Engineer: The target is the bacterial CRISPR-associated endoribonuclease Cas2: MFVVVSYDIPEDKRRTKIHNTLKSYGQWMQYSLFECDLTDTQYAKLRSRLSKLIKPQEDSVRFYFLCACCKGKVERIGGEMPRNDTMFFI

The starting minibinder is: SNYVEGMTPEEIVAELDALVAEAYALIGEAEEVLKNPDLPKELRKKMVKEYIDALTDVVAKLHDLASRSGMDARYDPVIEEIQDALFALVDS

Backbone model:
Amino acid sequence: MFVVVSYDIPEDKRRTKIHNTLKSYGQWMQYSLFECDLTDTQYAKLRSRLSKLIKPQEDSVRFYFLCACCKGKVERIGGEMPRNDTMFFI
Amino acid sequence: SNYVEGMTPEEIVAELDALVAEAYALIGEAEEVLKNPDLPKELRKKMVKEYIDALTDVVAKLHDLASRSGMDARYDPVIEEIQDALFALVDS
Repeated sequence: MFVVVSYDIPEDKRRTKIHNTLKSYGQWMQYSLFECDLTDTQYAKLRSRLSKLIKPQEDSVRFYFLCACCKGKVERIGGEMPRNDTMFFI
Repeated sequence: SNYVEGMTPEEIVAELDALVAEAYALIGEAEEVLKNPDLPKELRKKMVKEYIDALTDVVAKLHDLASRSGMDARYDPVIEEIQDALFALVDS
């Protein structure tokens, strides 16, 4: 399955652990966003590990599941950190 | 993908075992830095962060190769141990 993972983790140590965990499951594409190509078992493990790391009242992690058709439609402009006013995904 | 093109099964296992050995070496070195009473606190933090970064990359390579070669079941337990040690370093 193809999963886009986006997170908003204010606390530095928890954010570091989330980032480090996601590096084992996917590719860091840009600030707080990973693209992961996972089996069902890998996804279950990733979800379990992230659930143990977050503080639910402060932290947010979102999972976007893309079918094969939608995965092929992901587009990017630029290869560096996006600027505040000019970041687009087409 | 559960196959690494251009590598024999023996070469894949050797690389996976080398990555495991590298991970434990980084953990051991980071732990020695943490135990060193002669290091100022800020220098110790900086050195451990460098080990955390290196260890994160080794874990990612290990997980990727194990997944692409179909060896998840064999290496997941040791990857979990290494990830737990990595988190302990982050918490230090």

Analyst: Every structure and binding outcome here comes from a model; none is measured.

Engineer: The first design is H63R+D64N, in the binder's second helix. The start has no reliable pose, so neither old residue has known contacts. Is predicted binding enhanced?

Analyst: Yes, enhanced, and this becomes the template. R63 hydrogen-bonds to target S24 and lies against S24 and R49, despite sharing R49's charge. N64 only grazes S24. Arginine's reach may help, but the mutations' effects cannot be separated.

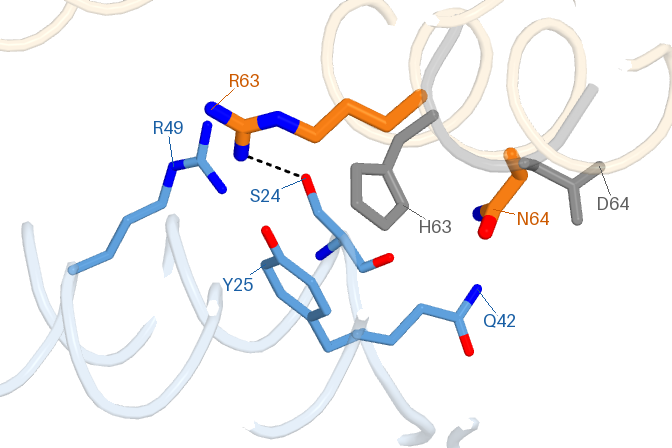
H63R+D64N near target S24 and R49, with old side chains gray, new ones orange and target residues blue. Throughout, dashed lines are the polar contacts of just the one model drawn; the discussion ignores those that don't recur across predictions.

Engineer: Binder V90, in the third helix, rests against target K13, T16 and K17. After V90Q, is the binder predicted to attach better?

Analyst: No, far less well, with no dependable pose. Valine probably suits the nonpolar stems of those lysines better than a polar amide does.

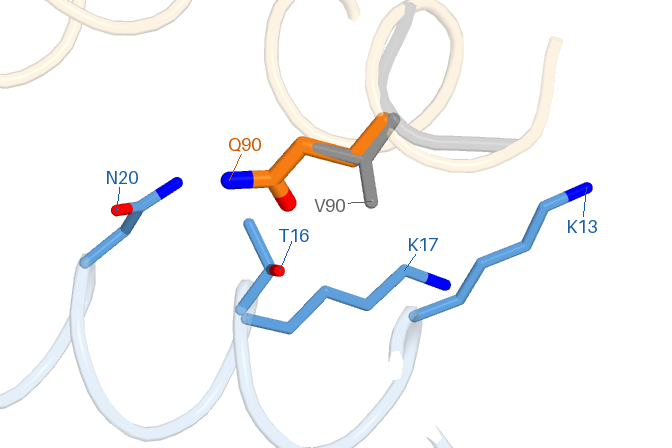
V90Q overlaid on the template's pose, near target K13, T16 and K17.

Engineer: Q83D+V90Q also changes third-helix Q83, which has no consistent target contact. Is that a predicted downgrade?

Analyst: Yes, a large one, without a settled pose. V90Q does as much alone, so this says little about Q83D.

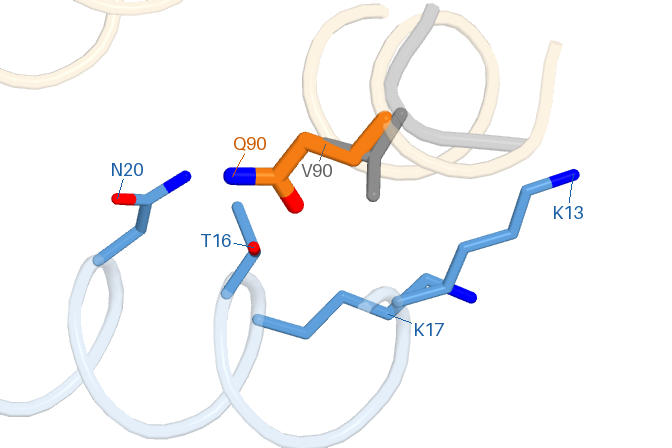
V90Q from this pair, overlaid on the template's pose beside target K13, T16 and K17.

Engineer: Take Q83D alone, replacing that unengaged glutamine. Does it hurt or help predicted binding?

Analyst: It hurts. Binder D83 only brushes target R49, while binder R63 gains contact with target Y25. In this pose the acid finds no salt bridge, though the contacts don't fully explain the decline.

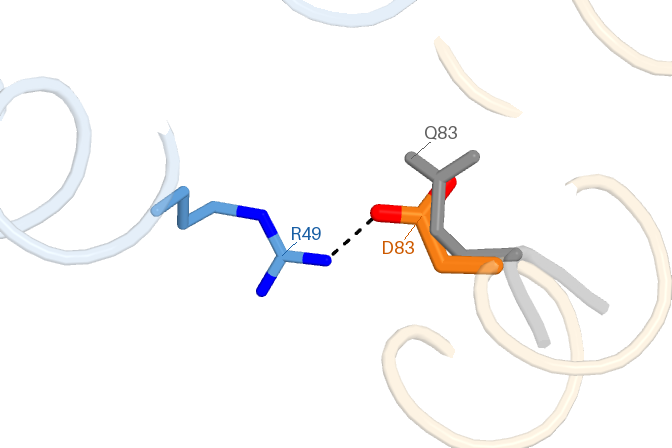
Q83D beside target R49.

Engineer: Binder A60, in the second helix, lightly touches target K23 and S24. Does A60G+V90Q, which also replaces the valine against target K17, enhance modelled binding?

Analyst: No, it is greatly diminished, and the pose is uncertain. V90Q could account for that, leaving the glycine's effect unknown.

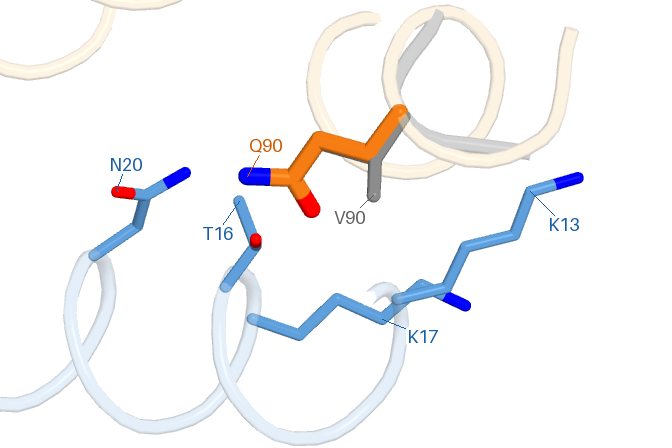
V90Q from A60G+V90Q, overlaid on the template's pose near target K13, T16 and K17.

Engineer: D53S+V90Q pairs the same valine mutation with one at second-helix D53, which lies against target F89. Is attachment expected to improve?

Analyst: No, it is much poorer, with no reliable placement. Again V90Q is probably sufficient, so D53S cannot be judged.

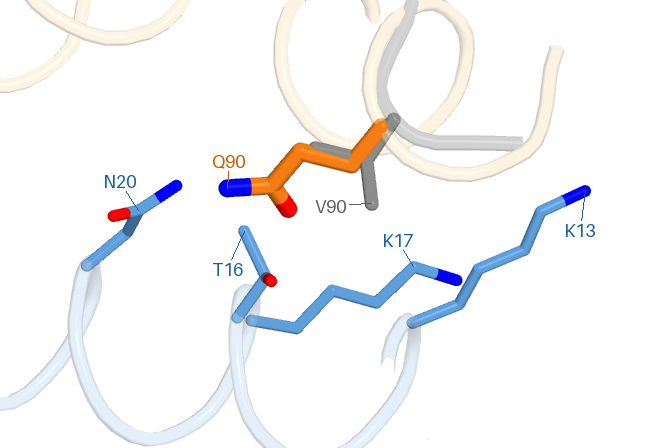
V90Q from D53S+V90Q, overlaid on the template's pose near target K13, T16 and K17.

Engineer: Binder T56, in the second helix, hydrogen-bonds to target N20 and sits against N20 and K23. Is T56A a predicted downgrade?

Analyst: No, an upgrade, and it joins the template. A56 loses the hydrogen bond but still meets both residues, and the binder adopts a different pose. The smaller, helix-friendly alanine may let it seat more comfortably.

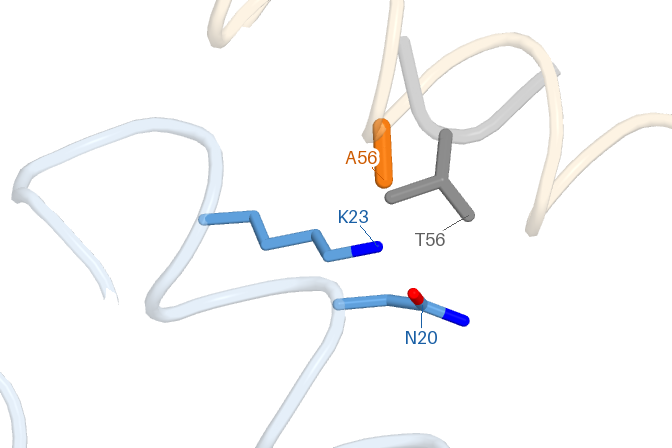
T56A beside target N20 and K23.

Engineer: In this template, second-helix K61 leans on target D85 and F89, and third-helix L86 skims target N20 and S24. Does K61Q+L86S hurt or help in the model?

Analyst: It hurts badly, leaving no trustworthy pose. Losing a positive charge near target D85 could matter, as could losing a leucine that may support the binder's fold. Neither is isolated.

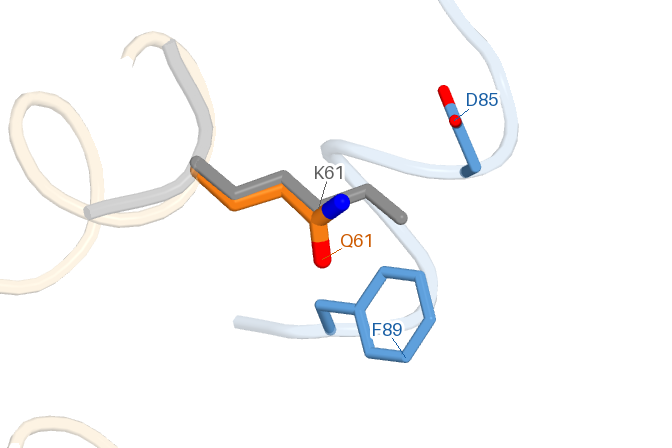
K61Q overlaid on the template's pose, near target D85 and F89.

Engineer: Binder F87, in the third helix, nestles against target R49, K52 and L53. Is predicted binding enhanced by F87D?

Analyst: No, sharply diminished, with no convincing pose. An acid might seem suited to those basic residues, but their long stems and the leucine apparently form a patch that needs a large hydrophobic partner.

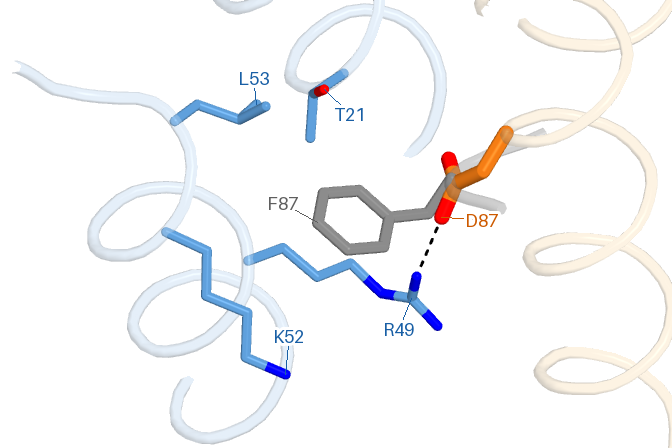
F87D among target R49, K52 and L53.

Engineer: Binder A60 now grazes only target K23, and third-helix D84 forms salt bridges with target K45 and R49. After A60L+D84W, should the binder attach better, by prediction?

Analyst: No, far less well, and its placement is unresolved. Tryptophan cannot make those salt bridges, and leucine may crowd the interface. Either could be responsible.

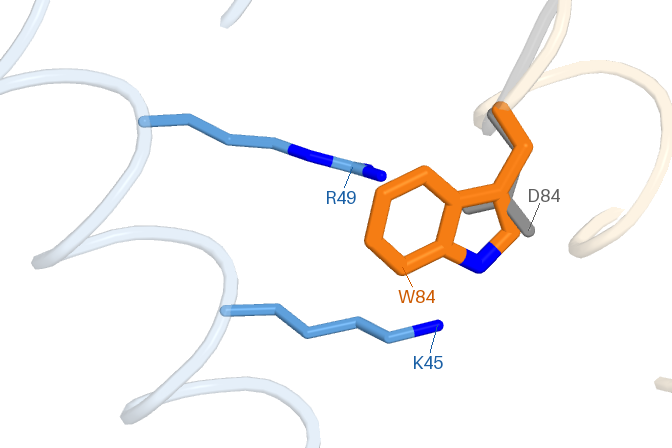
D84W overlaid on the template's pose, near target K45 and R49.

Engineer: Binder Q83 now hydrogen-bonds to target S24's backbone and rests on Y25, while binder A60 still grazes target K23. Is A60G+Q83D a downgrade in the model?

Analyst: No, an upgrade, and both enter the template. The pose shifts. D83 hydrogen-bonds to target S24 and Y25, stays against Y25 and forms a salt bridge with R49. G60 lightly touches target K23 and S24. Binder D53 trades its hydrogen bond to target N20 for a backbone hydrogen bond and salt bridge with K23, and binder V90 loses a backbone hydrogen bond to target K17.

Q83D alone was unfavorable earlier, so context seems decisive. T56A, the glycine or both may bring the acid within reach of its partners.

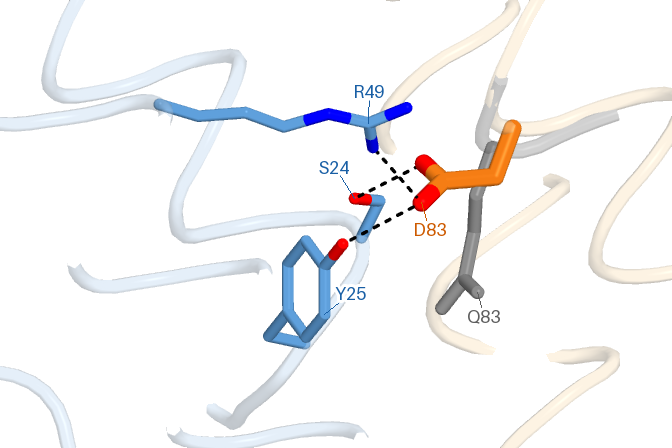
Q83D beside target S24, Y25 and R49.

Engineer: Binder D84 still pairs with target K45 and R49, and third-helix D91 lies against target K52 in a salt bridge. Does D84Q+D91V hurt or help predicted binding?

Analyst: It hurts greatly, and no clear pose remains. Removing both acids probably spoils the charge match with this basic helix, though their shares are unknown.

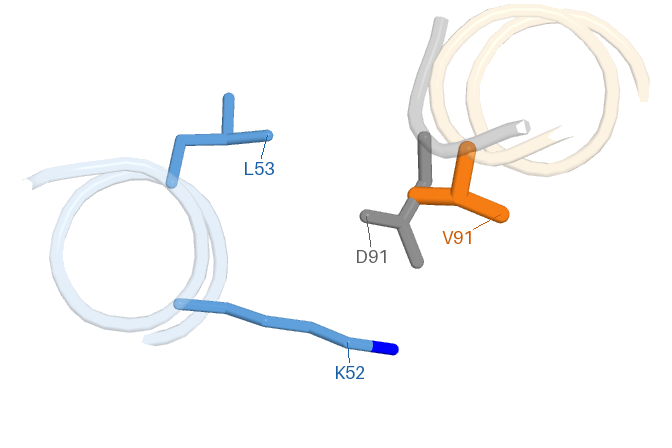
D91V overlaid on the template's pose, near target K52 and L53.

Engineer: D83K replaces the binder aspartate that engages target S24, Y25 and R49. Is modelled binding enhanced?

Analyst: No, heavily diminished, without a credible pose. Lysine likely repels target R49, and it cannot accept hydrogen bonds as aspartate does.

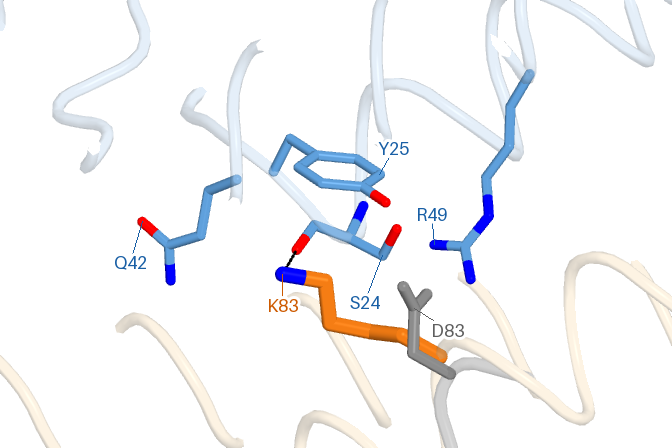
D83K near target S24, Y25 and R49.

Engineer: Binder V59, in the second helix, presses against target S24. Is the binder predicted to attach better after V59S?

Analyst: No, much less well, and the pose becomes uncertain. Serine is smaller and polar, so it may leave a gap or loosen the binder's own packing.

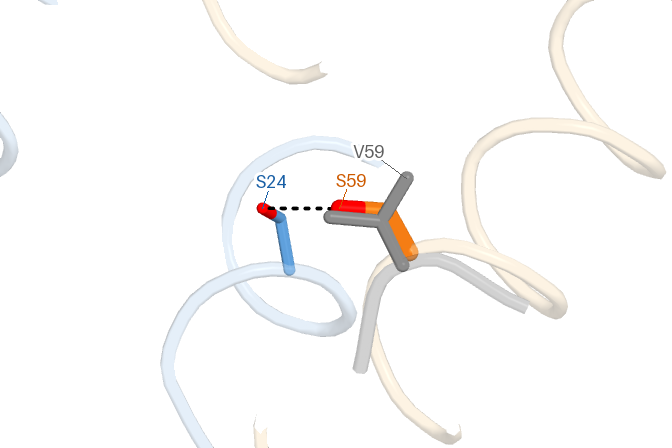
V59S beside target S24.

Engineer: D91L changes only the binder aspartate paired with target K52. Is it a predicted downgrade?

Analyst: Yes, a large one. L91 merely brushes target K17 and L53, although binder D83 gains a backbone hydrogen bond to target R49. The lost salt bridge is the likely cause, and light hydrophobic contact seems a poor substitute.

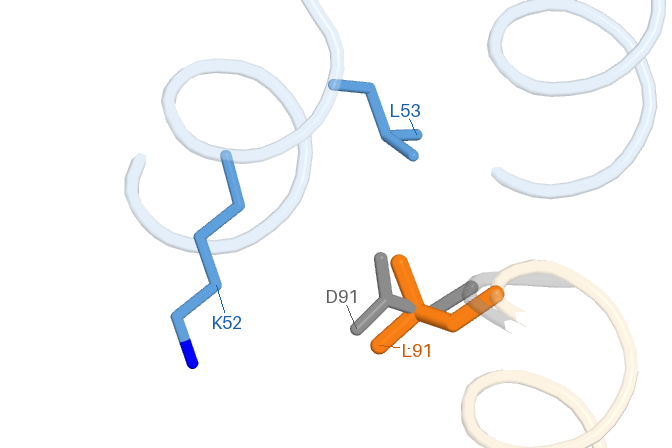
D91L near target K52 and L53.

Engineer: Binder L86 skims target N20 and S24, and binder F87 covers target R49, K52 and L53. Does L86I+F87M hurt or help computed binding?

Analyst: It hurts severely, with no firm pose. Both positions stay hydrophobic, so shape probably matters. Methionine lacks the flat ring, and isoleucine branches close to the backbone, but either might be to blame.

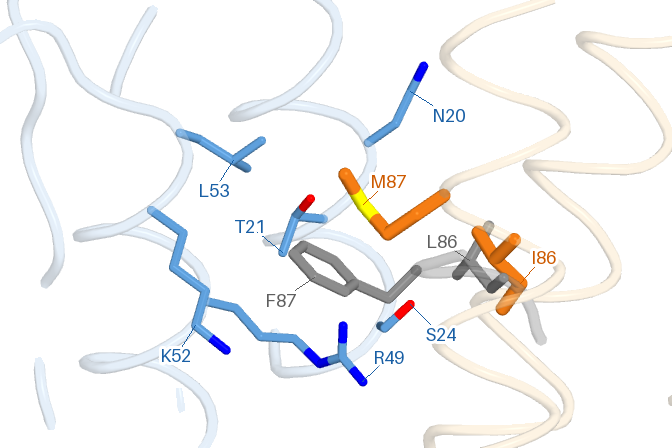
L86I+F87M near target N20, S24, R49, K52 and L53.

Engineer: Binder D53 holds target K23 through a salt bridge and a backbone hydrogen bond. Does D53S enhance predicted binding?

Analyst: Yes, and the template takes it on. S53 keeps the backbone bond and replaces the salt bridge with a hydrogen bond to K23. The contacts don't clearly explain the gain. Binder D57 also pairs with target K23, so a second acid may be unnecessary.

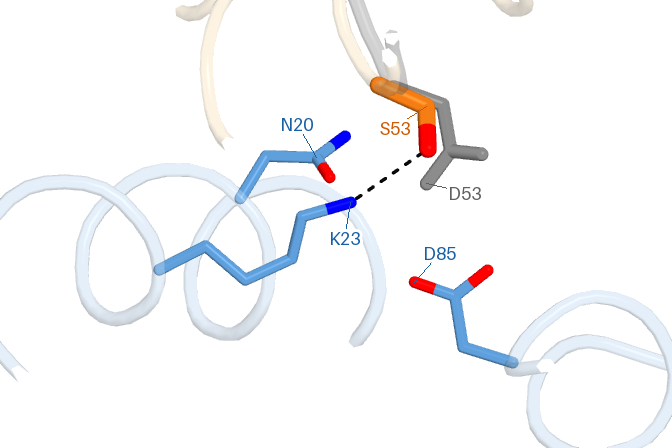
D53S near target N20, K23 and D85.

Engineer: In the current template, binder V90 rests on target K17. After V90Q, is attachment predicted to be better?

Analyst: No, far poorer. Q90 stays against target K17, makes a backbone hydrogen bond to it and hydrogen-bonds to target T21. Binder D83 gains a backbone hydrogen bond to target R49. However, binder D91 loses its contact and salt bridge with target K52. The new bonds apparently don't compensate, and the position seems to prefer compact, nonpolar valine on both templates.

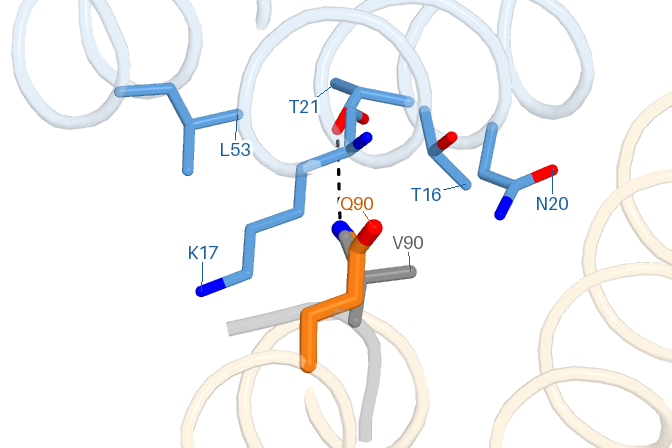
V90Q near target K17, T21 and L53.

Engineer: Which design is best overall?

Analyst: The one carrying D53S+T56A+A60G+H63R+D64N+Q83D. It is predicted to bind far better than the start, with a confidently modelled interface: SNYVEGMTPEEIVAELDALVAEAYALIGEAEEVLKNPDLPKELRKKMVKEYISALADVVGKLRNLASRSGMDARYDPVIEEIDDALFALVDS

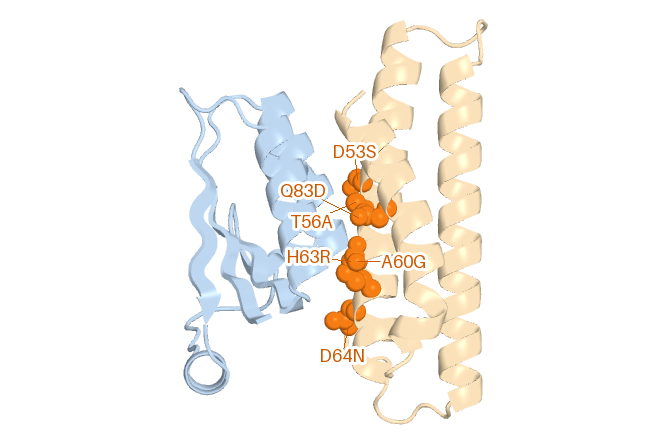
The final complex, with the target pale blue, the binder pale orange and side chains that differ from the start as orange spheres.

Engineer: What does this target want from a binder?

Analyst: The predictions favor a third helix with acids around a hydrophobic patch. Binder E80, D83, D84 and D91 pair with target K45, R49 and K52, and D83 also hydrogen-bonds to target S24 and Y25 when the pose allows. Binder F87 supplies an aromatic ring against target R49, K52 and L53, and binder V90 a compact nonpolar group against target K17.

On the second helix, they favor small residues at binder 53, 56 and perhaps 60, facing target N20, K23 and S24. Binder I52 packs against target N20, D57 pairs with target K23, V59 meets target S24, and R63 reaches target S24 and Y25.

They disfavor polar replacements at binder 59, 87 and 90, a positive charge at 83, and loss of the acid at 91. Binder K61, D84 and L86 are safest retained, though each was changed only alongside another mutation.